Shaping a minibinder against a Streptomyces RidA protein

A tyrosine near the start of a helix, with a glutamate right beside it, is the landmark of this site on a RidA family protein from Streptomyces. Around it lie a partly nonpolar helical face and an acidic loop. The structures and binding effects described here are all computed, and would need confirming by experiment.

Target: MTDAVRKVVTGAPWEEQFGYSRAVRLPNGLVLVSGCTSVEDGAIVDGGPYEQTVNSFNVAFEALKQLGLGPADVVRTRMYITHARDVEEVGRAHKELFDSVRPAASMLIVSGFVDPRLVVEVEVEAYRTNGGAAA

Starting binder, 74 residues: MTPAQRAFLASLSPEDRRAGERFVELARAYPGVSPRAHIRIAVQQREFRPPGATLEENRARAERLVEAYERARR

Backbone model:
Amino acid sequence: MTDAVRKVVTGAPWEEQFGYSRAVRLPNGLVLVSGCTSVEDGAIVDGGPYEQTVNSFNVAFEALKQLGLGPADVVRTRMYITHARDVEEVGRAHKELFDSVRPAASMLIVSGFVDPRLVVEVEVEAYRTNGGAAA
Amino acid sequence: MTPAQRAFLASLSPEDRRAGERFVELARAYPGVSPRAHIRIAVQQREFRPPGATLEENRARAERLVEAYERARR
């Protein structure tokens, strides 16, 4: 096994322009997924806070799949929202996606995103464990 | 494929069949995710969305598919 970091790149222009990857996997099994929004093939997928949350996490799941992981391996989520009133819809989507996993989670209010039609962005951290650790 | 998934697909109109098949694929790939979330992913993806459908129309479609699946798994 190499010590190399594996990377997921999607070919999105910003990855090259700003020097980042969709996701990275460390040799120890930690995976970090860059912020995802409700975008498919460069275009926003219409929806309210619930739909955008579901779509955004699906983008993250597709990146995890390329690294051999899935939703069951998620240990941390962060949800950035533009409106406090959207907490219920975003939280409901998170529960539908993660109730069987229950990752550590944060929901934070931010001033906005690059496109004002976006109302949520999500980040995911995953880890594939080898079982229990000794005390 | 589960019996409920088979009954669900059999109950769909032709225009919903491909979105229903996508739901089954998602359920296989992400078994811990709820069926309601799988259906929302499936109907929101561009390949499975009718051209020109409004958000309200797409929401109604998602609700209809969720109800059909819930009936099939009763």

The binder's third helix lies across the site. Its R36 and A37 rest on target E96, R40 on Y50, and I41 on V54 and N58, while Q44 hydrogen-bonds to N55. The preceding binder loop covers target F61, P71 and L97. At the other end, binder R46 holds the acidic loop and R59 pairs with target E51. Each variant is compared with its parent, the best design so far.

Variant 1. With R to K at position 36 and L to Y at position 55, predicted binding falls sharply. In the parent, R36 lies against target E96, and L55, on the fourth helix, against G47. The variant has no reliable pose. Lysine keeps the charge but loses the flat guanidinium, and tyrosine may be too bulky against the target's backbone, so either could be responsible.

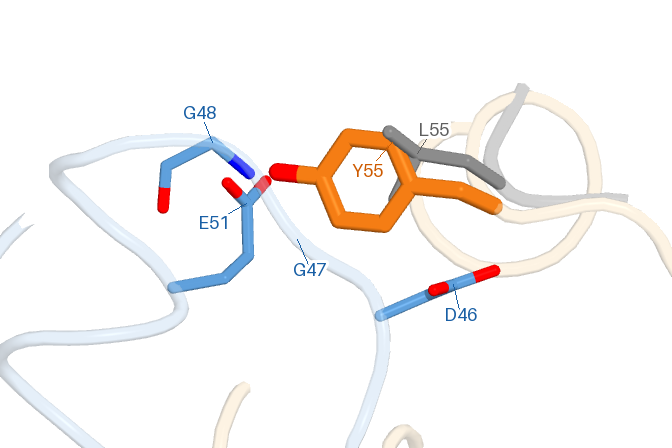
L to Y at position 55, laid onto the parent's pose near target D46, G47, G48 and E51, with the old side chain gray, the new one orange and target residues blue. Only one of the repeated predictions is pictured each time, with dashes for its possible hydrogen bonds; the text counts only contacts that most of the models share.

Variant 2. The variant with R to I at position 22 and Q to L at position 45 is predicted to bind much worse. Both parent residues only graze the target, R22 from the second helix at E62, and Q45 from a loop at E40, N58 and E62. No dependable complex emerges. Nonpolar side chains may be poor neighbours for these carboxylates.

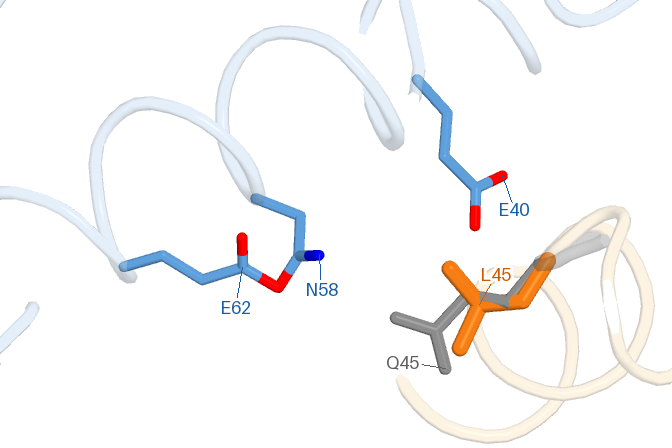
Q to L at position 45, laid onto the parent's pose near target E40, N58 and E62.

Variant 3. With Q to H at position 44, the modelled target is engaged far less well than by the parent. Q44 lies against target E51 and hydrogen-bonds to N55, whereas the histidine variant cannot be placed with confidence. A rigid ring may be unable to reproduce the amide's geometry.

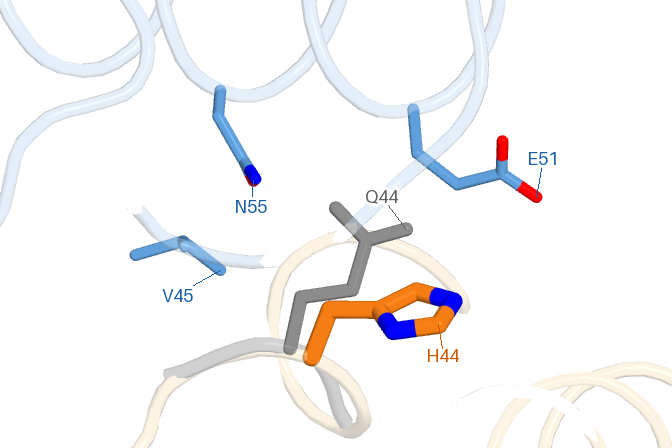
Q to H at position 44, laid onto the parent's pose near target V45, E51 and N55.

Variant 4. Modelled with I to A at position 41 and Q to R at position 44, the binder appears much weaker. Its pose is uncertain. Alanine removes most of the side chain that covers target V54 and N58, while arginine puts a long, charged group where an amide meets N55. Their effects cannot be separated.

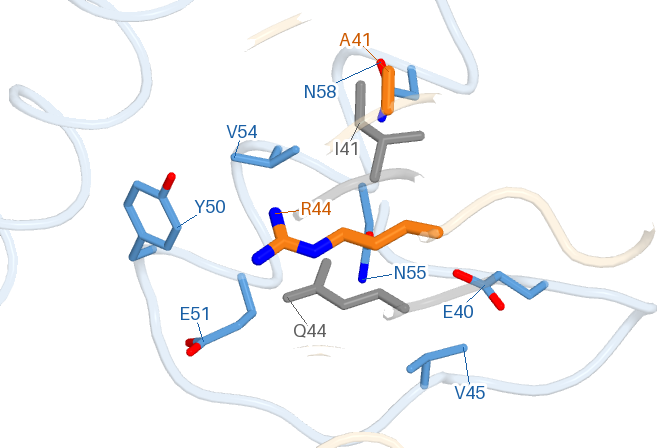
I to A at position 41 and Q to R at position 44, with target E40, V45, Y50, E51, V54, N55 and N58.

Variant 5. After Q to N at position 44, predicted binding deteriorates greatly. The shorter amide still touches target E51 but loses N55, hydrogen bond included. Elsewhere, binder R46 gains contact with target V45, and R49 bonds to the backbone of D46. In this parent, those gains apparently do not make up for losing N55.

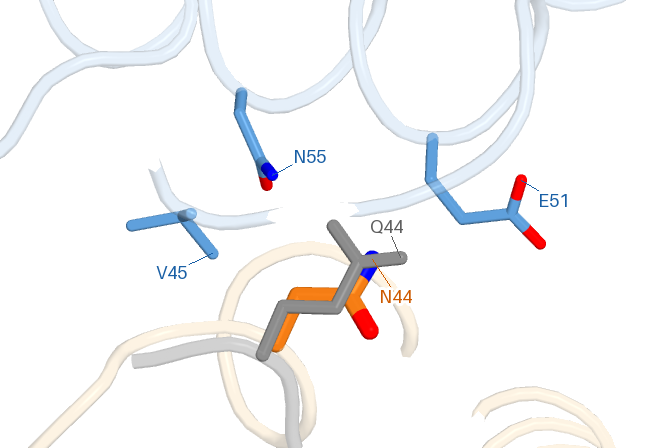
Q to N at position 44, with target V45, E51 and N55.

Variant 6. With Y to F at position 30 and Q to A at position 45, computed binding drops steeply. Y30, in the loop before the third helix, rests on target F61 and P71, while Q45 is peripheral. Both substitutions remove polar groups, and no clear pose remains to show which matters.

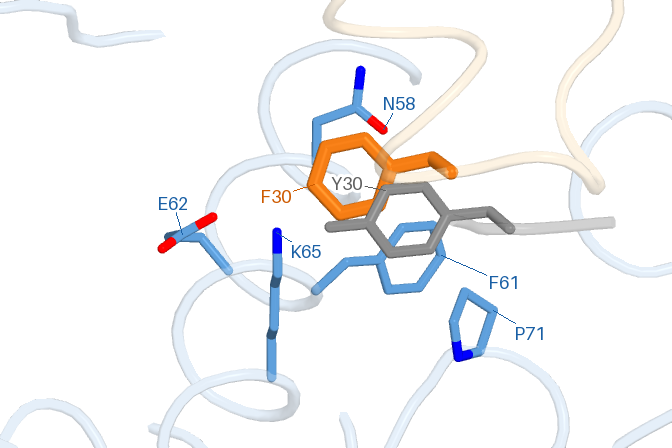
Y to F at position 30, with target N58, F61, E62, K65 and P71.

Variant 7. The variant with R to W at position 46 is expected to bind far worse. R46 makes backbone hydrogen bonds with target E40 and a salt bridge with D41. Tryptophan cannot supply that charge, and its bulk may disturb the meeting of the two loops, which would explain why no convincing complex forms in the model.

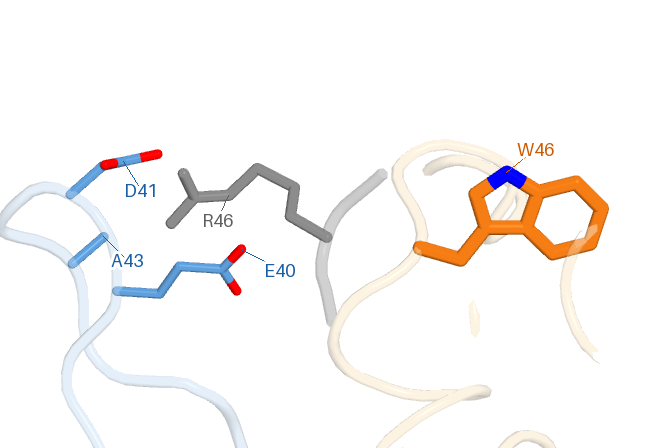
R to W at position 46, laid onto the parent's pose near target E40, D41 and A43.

Variant 8. With S to R at position 34 and Q to T at position 45, predicted engagement is much poorer than the parent's. S34, just before the third helix, bonds to the backbone of target E96 through both its main chain and its hydroxyl. The variant's placement is unresolved. Arginine may crowd that close approach, though the β-branched threonine could also disturb its own loop.

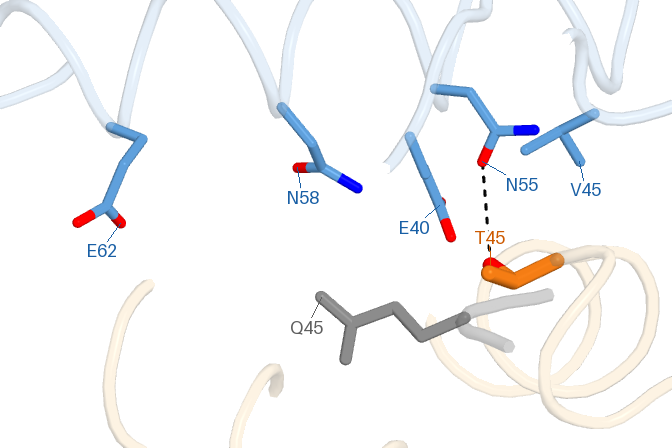
Q to T at position 45, with target E40, V45, N55, N58 and E62.

Variant 9. Carrying Y to M at position 30 and I to Y at position 41, the modelled binder looks far weaker. One substitution takes the ring away from target F61 and P71, and the other puts a large ring against V54 and N58. Either might spoil the fit, and there is no trustworthy pose to inspect.

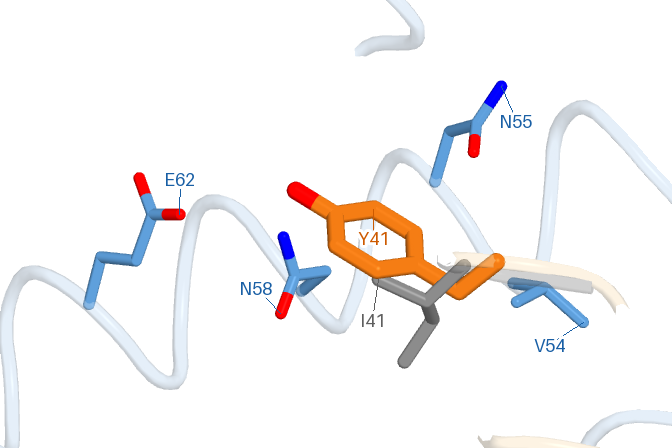
I to Y at position 41, laid onto the parent's pose near target V54, N55, N58 and E62.

Variant 10. After R to H at position 40, predicted binding improves. Histidine keeps the contact with target Y50 but gives up the salt bridge to E51. Binder Y30 now reaches K65 and R36 forms a salt bridge with E96, while the S34 hydroxyl bond and A37's contact with E96 disappear. A compact ring may sit better against Y50, with R59 still there to pair with E51. This becomes the parent.

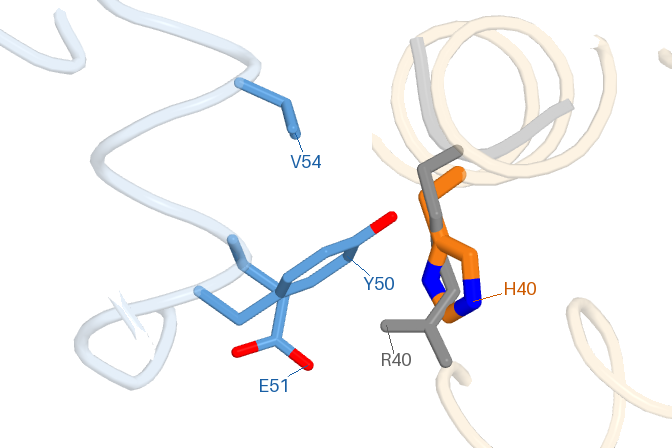
R to H at position 40, with target Y50, E51 and V54.

Variant 11. With Y to F at position 30, now on its own, predicted binding plummets. The parent's Y30 touches target F61, K65 and P71, but the variant finds no secure pose. Losing the hydroxyl is therefore enough in this parent. It makes no identified hydrogen bond to the target, so the contacts do not explain why.

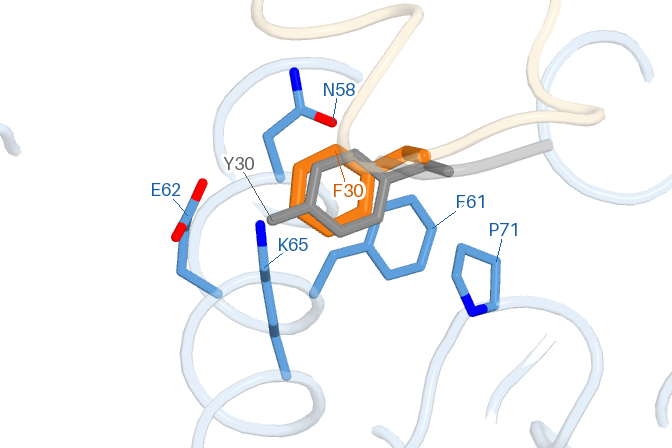
Y to F at position 30, with target N58, F61, E62, K65 and P71.

Variant 12. The variant with S to I at position 34 binds worse in the prediction. Isoleucine keeps both the main-chain hydrogen bond and the packing with target E96. Binder R22 gains a salt bridge to E62 and R36 a hydrogen bond to Y50, but V33 loses P71. The branched side chain may shift the loop off that nonpolar patch.

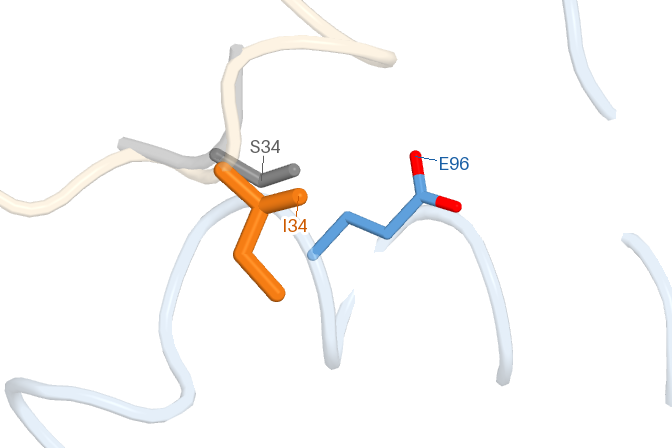
S to I at position 34, with target E96.

Variant 13. With Y to G at position 30, the target is predicted to be engaged far more weakly. Glycine leaves no side chain to cover target F61, K65 and P71, probably loosens the loop, and yields no settled pose. Since phenylalanine also fares badly, ring packing seems to be only part of tyrosine's role.

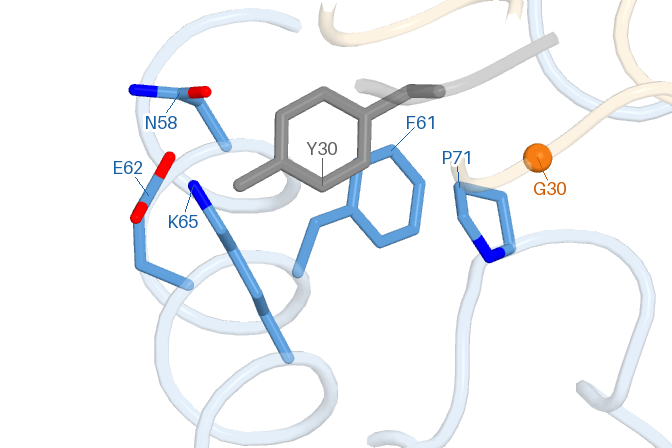
Y to G at position 30, with target N58, F61, E62, K65 and P71.

Variant 14. Modelled with Q to K at position 45, the binder seems about as strong as its parent. Where glutamine brushes target E40 and N58, lysine forms a salt bridge with E40, and binder R22 also pairs with E62. Such peripheral charge pairs may barely repay the cost of shedding water. The substitution is not carried forward.

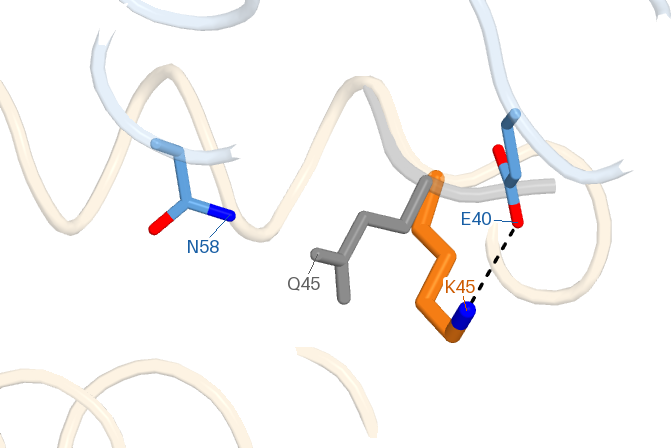
Q to K at position 45, with target E40 and N58.

Variant 15. After H to L at position 38 and Q to N at position 44, computed binding improves. Neither residue at position 38 makes steady contact with the target. N44 leaves target E51 but both packs against N55 and hydrogen-bonds to it, unlike in variant 5. Binder R22 pairs with E62, while the Y30 contact with K65 and the R36 salt bridge to E96 lapse. H40 or L38 may seat the helix so that the shorter amide reaches, but neither new substitution can be credited alone. Both pass into the new parent.

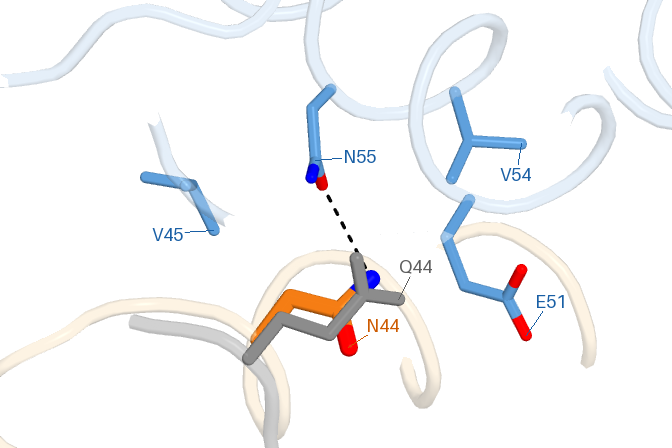
Q to N at position 44, with target V45, E51, V54 and N55.

Variant 16. With H to Y at position 40, predicted binding falls. Tyrosine keeps the contact with target Y50 and adds E51, but binder N44, one helical turn along, loses its hold on N55. The larger ring may nudge the helix out of place, so H40 stays.

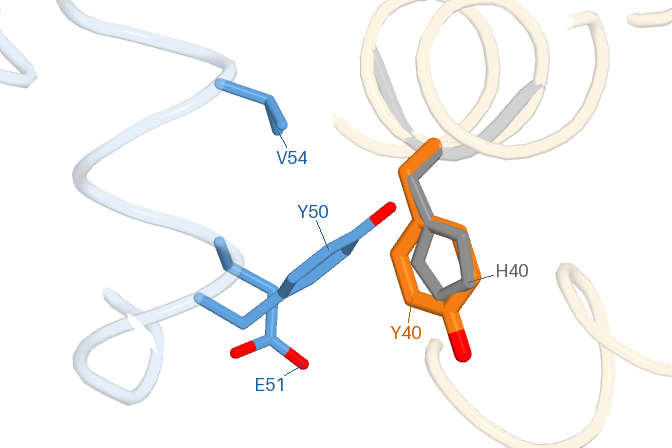
H to Y at position 40, with target Y50, E51 and V54.

The best design overall is variant 15, which carries H to L at position 38, R to H at position 40 and Q to N at position 44. It has a confidently modelled interface and is predicted to bind far better than the starting binder.

Final binder: MTPAQRAFLASLSPEDRRAGERFVELARAYPGVSPRALIHIAVNQREFRPPGATLEENRARAERLVEAYERARR

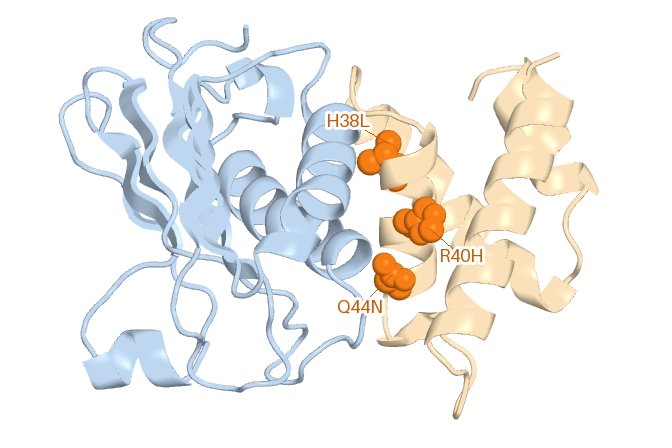
The whole final complex, with the target pale blue, the binder pale orange and the side chains that differ from the start as orange spheres.

For this target, the predictions favor a closely seated third helix, with histidine at binder position 40 against target Y50, and an amide at position 44 that reaches N55. Asparagine serves there in the company of H40 and L38, but not in the starting design. Between them, I41 covers target V54 and N58, though it is never tested alone.

In the preceding loop, the predictions favor tyrosine at position 30 over target F61 and P71, with V33 on P71 and L97, and a small serine at position 34 against E96. At the acidic edges, the best model keeps binder R46 on target E40, R59 on E51 and R22 on E62, although an extra lysine at position 45 brings no clear predicted gain. The substitutions to avoid are phenylalanine or glycine at position 30, isoleucine at 34, tyrosine at 40, histidine at 44 and tryptophan at 46.